# Reshaping a minibinder for a Saccharothrix recombinase

The target is a resolvase/invertase-type recombinase catalytic domain-containing protein from Saccharothrix.

Target sequence: MVATSDGDGRGALGSWMAGASGDGRRAGSGGGAGGVRFAFYGCVGGSDPEGPGVSEAWQREMAEHTIAGRGVIVAGFFDVGVTARVSWSDRPRASVLLAASGVPGRGFDAVVVGDYERAFGSVAEFKELVLLFEDRGVPVWMPEAGGLVSVNGPDFAALLTVLQSVVHSPAVRGVGAGRRRLGRQGGGRVRP

Starting binder: MSEEKKKIYKAFKKEFKKKFGKFDKVYLEAKEKGNKKNAAVAENIKKKLLELFEEMKKKFKKQ

All structures here are computed, and every verdict on binding is a prediction from a modeled interface, not a measurement.

## 1. Positions 55 and 56

Swapping the binder's glutamate 55 to arginine and methionine 56 to phenylalanine leaves computed binding about level. Arg55 hydrogen-bonds to the backbone of target His65, while Phe56 keeps methionine's contacts with target Glu61 and His65. The binder shifts, gaining and losing contacts elsewhere, and the start remains the running best.

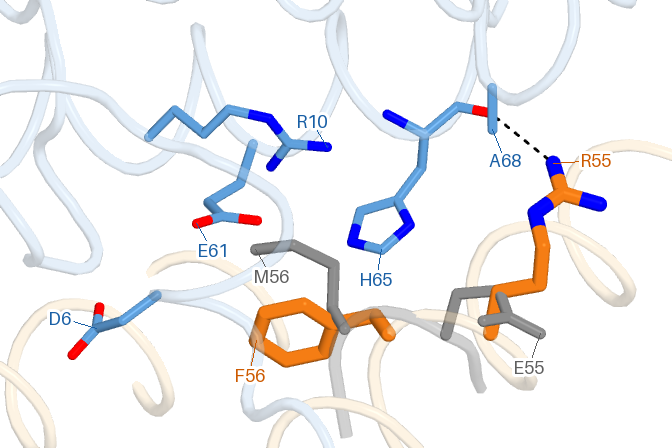
Methionine 56 to phenylalanine and glutamate 55 to arginine near target Glu61 and His65, with old side chains gray, new ones orange and target residues blue. Only one of the repeated predictions is pictured each time, with dashes for its possible hydrogen bonds; the text goes by what most predictions agree on, which may be fewer bonds.

## 2. Positions 15, 43, 52 and 56

Glutamate 15 to alanine, glutamate 43 to glutamine, leucine 52 to phenylalanine and methionine 56 to threonine bring a large predicted loss. Ala15 cannot keep the salt bridge to target Arg118, a plausible cost. The bulkier Phe52 reaches target Thr66, Thr56 trades packing for a hydrogen bond to target His65, and position 43 stays off the interface.

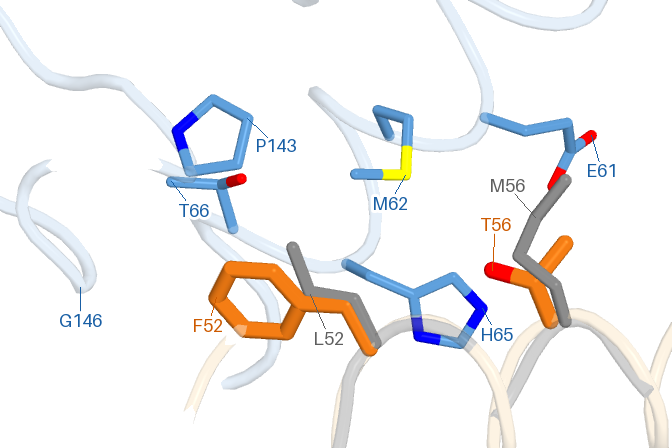
Leucine 52 to phenylalanine and methionine 56 to threonine near target His65, Thr66 and Pro143, with the old binder overlaid on the new pose.

## 3. Positions 19 and 51

With lysine 19 to methionine and glutamate 51 to lysine, the design ranks worse. Lys19 forms salt bridges with target Asp115 and Glu144. Methionine touches both, plus target Met62, but offers no charge to this acidic pair. That is the likelier cause, since position 51 has no lasting contact.

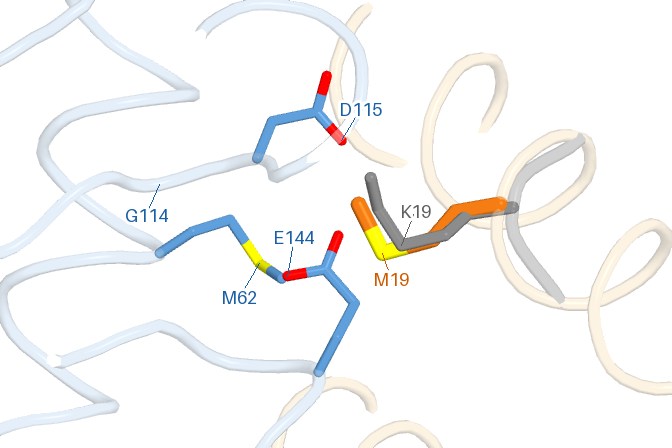
Lysine 19 to methionine near target Met62, Asp115 and Glu144, with the old binder overlaid on the new pose.

## 4. Positions 8 and 55

Isoleucine 8 to phenylalanine and glutamate 55 to arginine produce a predicted tie. The ring keeps isoleucine's contacts with target Ala57 and Trp58 and adds Glu61, while Arg55 rests against target His65. Binder Val41 and Leu52 lose some packing, which may offset these additions.

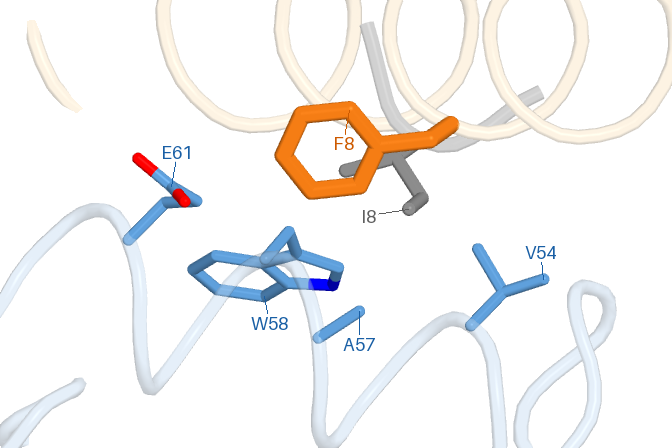
Isoleucine 8 to phenylalanine beside target Ala57, Trp58 and Glu61.

## 5. Positions 42 and 55

Computed binding drops sharply with alanine 42 to arginine and glutamate 55 to proline. No reliable bound arrangement emerges, so the explanation is tentative. Arginine may be too large where alanine sits against target Val162, and proline may disrupt the binder's second helix.

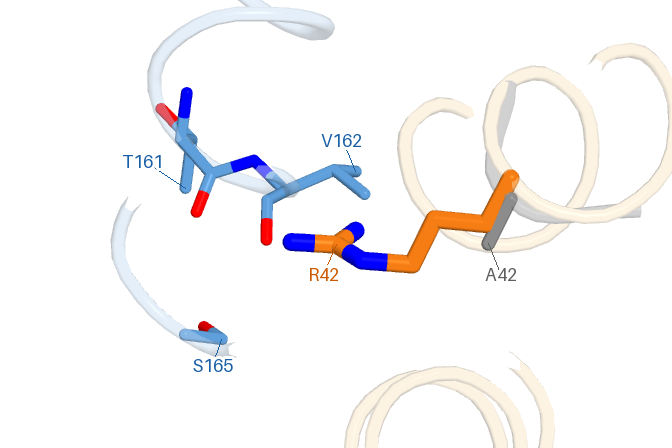
Alanine 42 to arginine near target Thr161, Val162 and Ser165, with the variant overlaid on the earlier pose.

## 6. Positions 15 and 57

The design with glutamate 15 to leucine and lysine 57 to histidine comes out behind in the prediction. Leu15 still lies against target Trp58, but the salt bridge to target Arg118 is gone. Position 57 stays clear of the target, so, as in design 2, the missing charge is suspect.

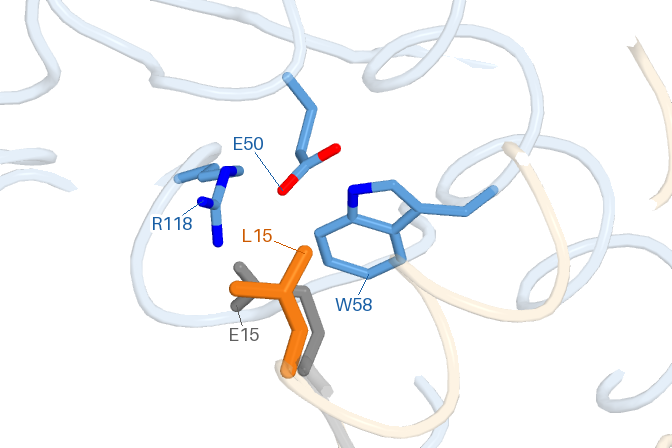
Glutamate 15 to leucine near target Trp58 and Arg118.

## 7. Positions 11 and 22

Alanine 11 to glycine and lysine 22 to arginine rank about even with the running best. Gly11 gives up contact with target Glu50 and Trp58, apparently at little cost. Arg22 loses touch with target Ser169 but keeps Val166 and the Glu117 salt bridge, suggesting that either positive side chain serves.

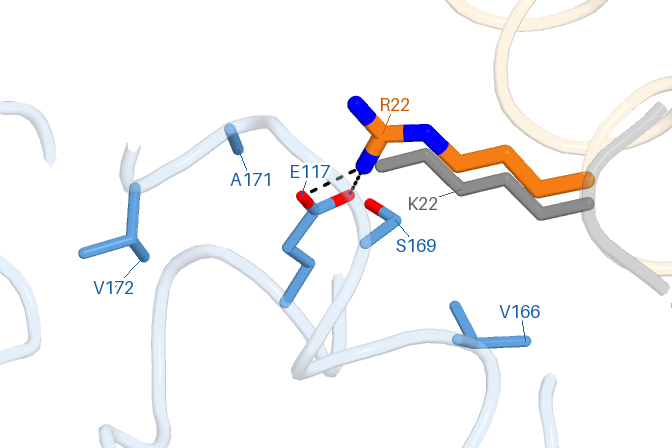
Lysine 22 to arginine near target Glu117, Val166 and Ser169.

## 8. Positions 11 and 23

Changing alanine 11 to leucine and phenylalanine 23 to serine ranks far worse. Phe23 covers a largely hydrophobic target patch of Val162, Leu163, Val166 and Glu144, whereas little serine only grazes Val166. That loss probably matters, though Leu11 may contribute: it keeps target Trp58 but loses Glu50 as the binder moves.

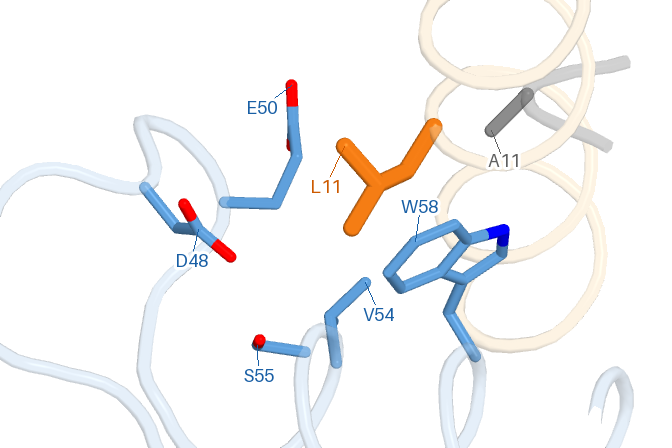
Alanine 11 to leucine near target Glu50, Val54 and Trp58.

## 9. Positions 23, 26, 47 and 56

Phenylalanine 23 to arginine, valine 26 to phenylalanine, lysine 47 to tryptophan and methionine 56 to histidine fall far behind in the prediction. Arg23 only skims target Glu144 and Val166, and its charge seems a poor match for the hydrophobic patch. Phe26 meets the same partners as valine, Trp47 finds none, and His56 loses target His65.

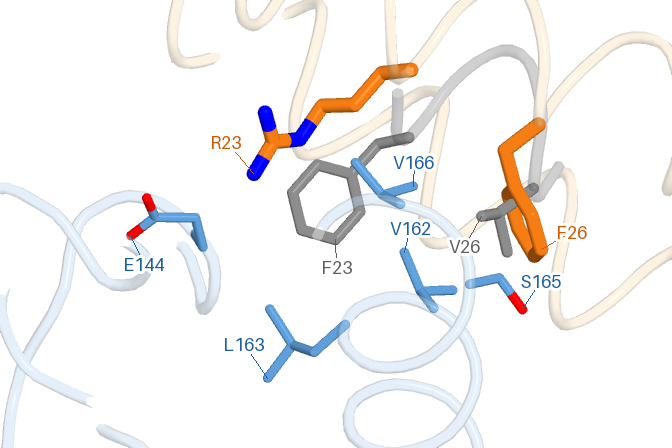
Phenylalanine 23 to arginine and valine 26 to phenylalanine near target Glu144, Val162 and Val166.

## 10. Positions 19, 26, 44 and 55

A large predicted loss follows lysine 19 to glutamine, valine 26 to leucine, asparagine 44 to glutamine and glutamate 55 to aspartate. Neutral Gln19 forfeits the salt bridges to target Asp115 and Glu144, echoing design 3. Leu26 and binder Lys22 both lose target Val166, so the damage may be shared. Contacts at 44 and 55 hardly change.

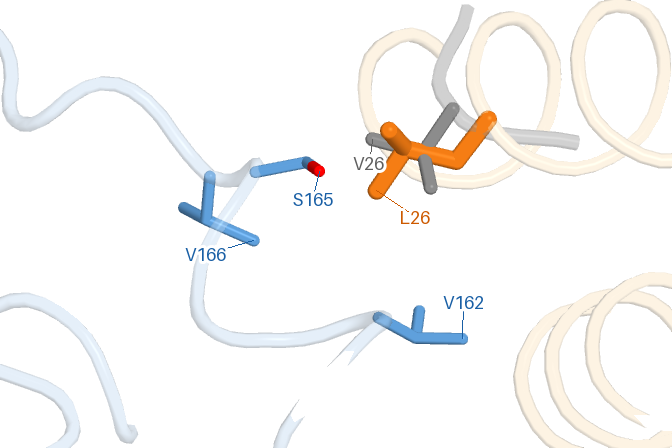
Valine 26 to leucine beside target Val162, Ser165 and Val166.

## 11. Positions 44 and 54

Asparagine 44 to glutamine and glutamate 54 to arginine make no real difference to computed binding. Gln44 just brushes target Asp155, and position 54 has no lasting partner before or after. Both seem peripheral.

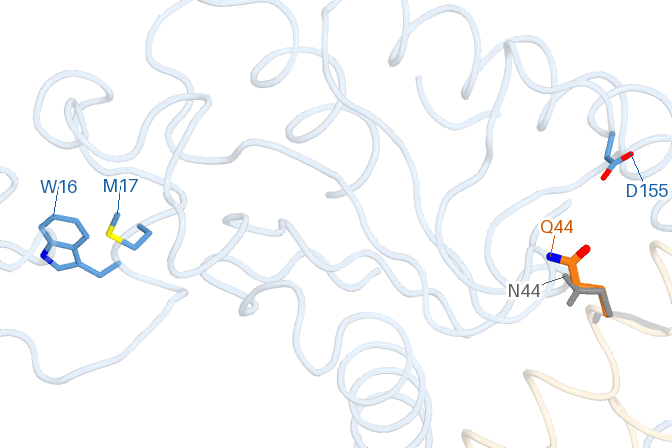
Asparagine 44 to glutamine near target Trp16, Met17 and Asp155.

## 12. Positions 37, 54, 55 and 59

Computed binding goes down with lysine 37 to isoleucine, glutamate 54 to lysine, glutamate 55 to glutamine and lysine 59 to valine. Ile37 loses a salt bridge to target Asp155 and a hydrogen bond to the backbone of target Pro154. Val59 exchanges a salt bridge to target Glu61 for contact with His65. Either lysine could account for the drop, while contacts at 54 and 55 change little.

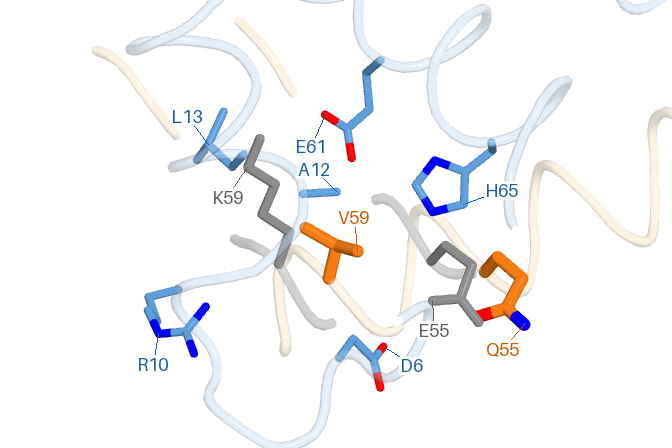
Lysine 59 to valine and glutamate 55 to glutamine near target Glu61 and His65.

## 13. Positions 35 and 52

Asparagine 35 to aspartate and leucine 52 to valine come out ahead in the prediction, and this design becomes the running best. Position 35, in the binder's loop, stays off the target. Val52 keeps target His65 and exchanges Pro143 for Met62. The smaller side chain may let the helices settle better: binder Lys19, Ile45 and Glu55 now sit against target Met62, Ala145 and His65, respectively.

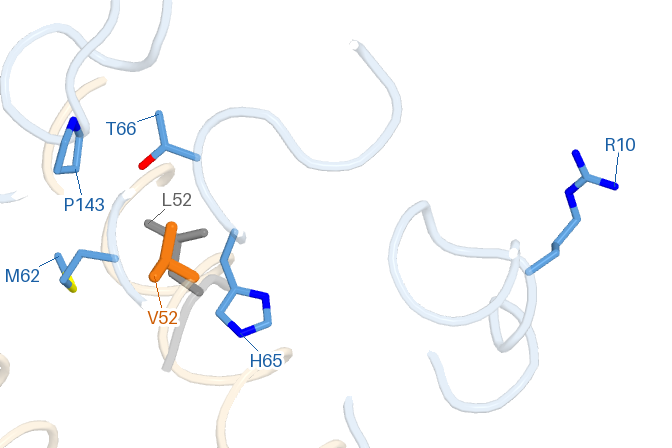
Leucine 52 to valine near target Met62, His65 and Pro143.

## 14. Positions 14, 45, 55 and 56

Lysine 14 to arginine, isoleucine 45 to valine, glutamate 55 to glycine and methionine 56 to valine give a predicted gain, and all four carry forward into the new running best. Where lysine only brushed the target, Arg14 lies against its Pro49 and forms a salt bridge with its Glu50. Gly55 makes a backbone hydrogen bond to target His65. Both valines keep their predecessors' partners with less bulk, and binder Phe60 now reaches target Glu61. No single swap can be credited.

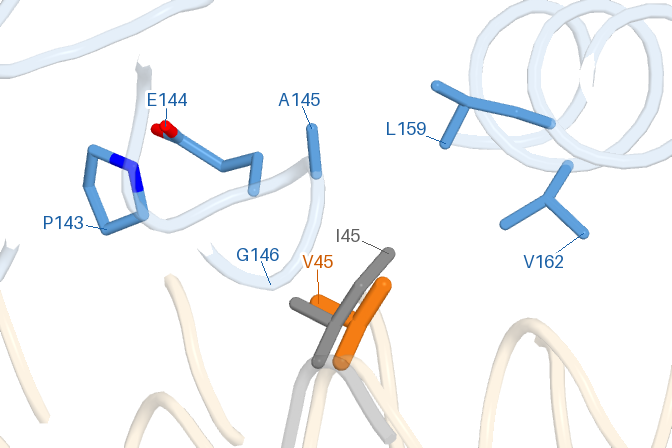
Isoleucine 45 to valine beside target Glu144 and Ala145.

## 15. Positions 23 and 60

With phenylalanine 23 to tyrosine and phenylalanine 60 to tyrosine, computed binding holds steady and the running best stands. Unlike serine or arginine, Tyr23 retains phenylalanine's contacts, suggesting that the aromatic ring is what counts. Tyr60 adds a hydrogen bond to target Glu61 with no net predicted benefit.

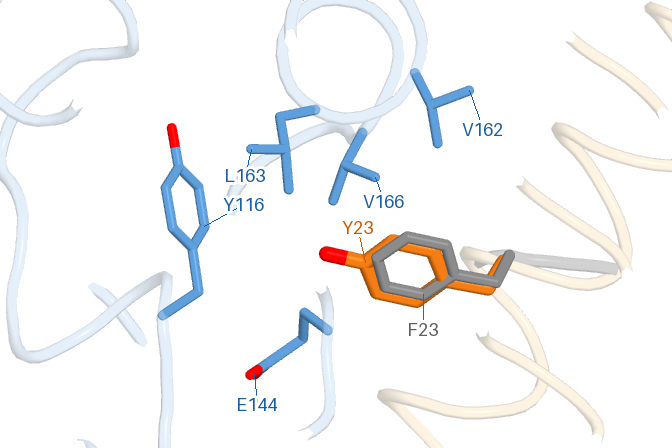
Phenylalanine 23 to tyrosine beside target Glu144, Val162, Leu163 and Val166.

## 16. Positions 11, 15, 45 and 60

The combination of alanine 11 to leucine, glutamate 15 to alanine, valine 45 to isoleucine and phenylalanine 60 to tyrosine ranks far worse. The salt bridge from position 15 to target Arg118 disappears again. Leu11 presses against target Glu50 and Val54 and may displace the first helix, as binder Ile8, Arg14 and Lys19 all lose contacts. Ile45 loses target Ala145, while Tyr60 still touches target Glu61.

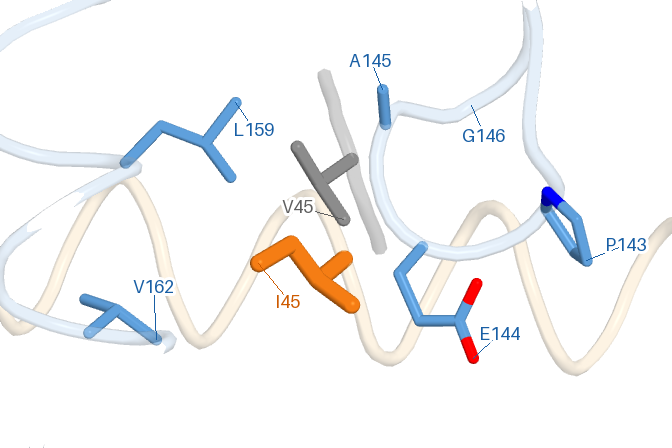
Valine 45 to isoleucine near target Glu144 and Ala145.

## What this target wants

Design 14 ranks best overall, combining its own swaps with those of design 13.

Final binder: MSEEKKKIYKAFKREFKKKFGKFDKVYLEAKEKGDKKNAAVAENVKKKLLEVFEGVKKKFKKQ

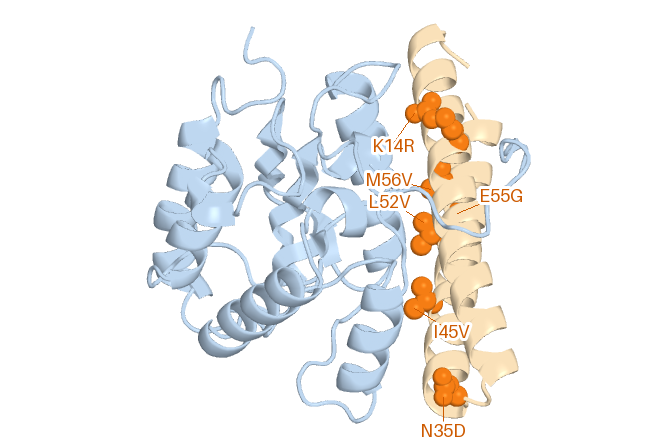
The final complex, with the target pale blue, the binder pale orange and side chains that differ from the start as orange spheres.

The predictions favor an aromatic ring at binder position 23, with Val26, Val41 and a small Ala42 joining it around target Val162. Binder Ile8 and Phe12 supply further hydrophobic contact at target Trp58 and Met62.

They also favor matched charges: binder Glu15 for target Arg118, Lys19 for target Asp115 and Glu144, and lysine or arginine at 22 for target Glu117. The top-ranked design also pairs binder Arg14, Lys37 and Lys59 with target Glu50, Asp155 and Glu61. Along its second helix it uses compact residues, with valine at 45, 52 and 56 and glycine at 55.

Avoid neutralizing binder positions 15 or 19, or removing the ring at 23. Leucine at 11, larger residues at 26, arginine at 42, phenylalanine at 52 and proline at 55 also appear only in predicted losses. Because swaps always come in groups here, each of these preferences is an inference.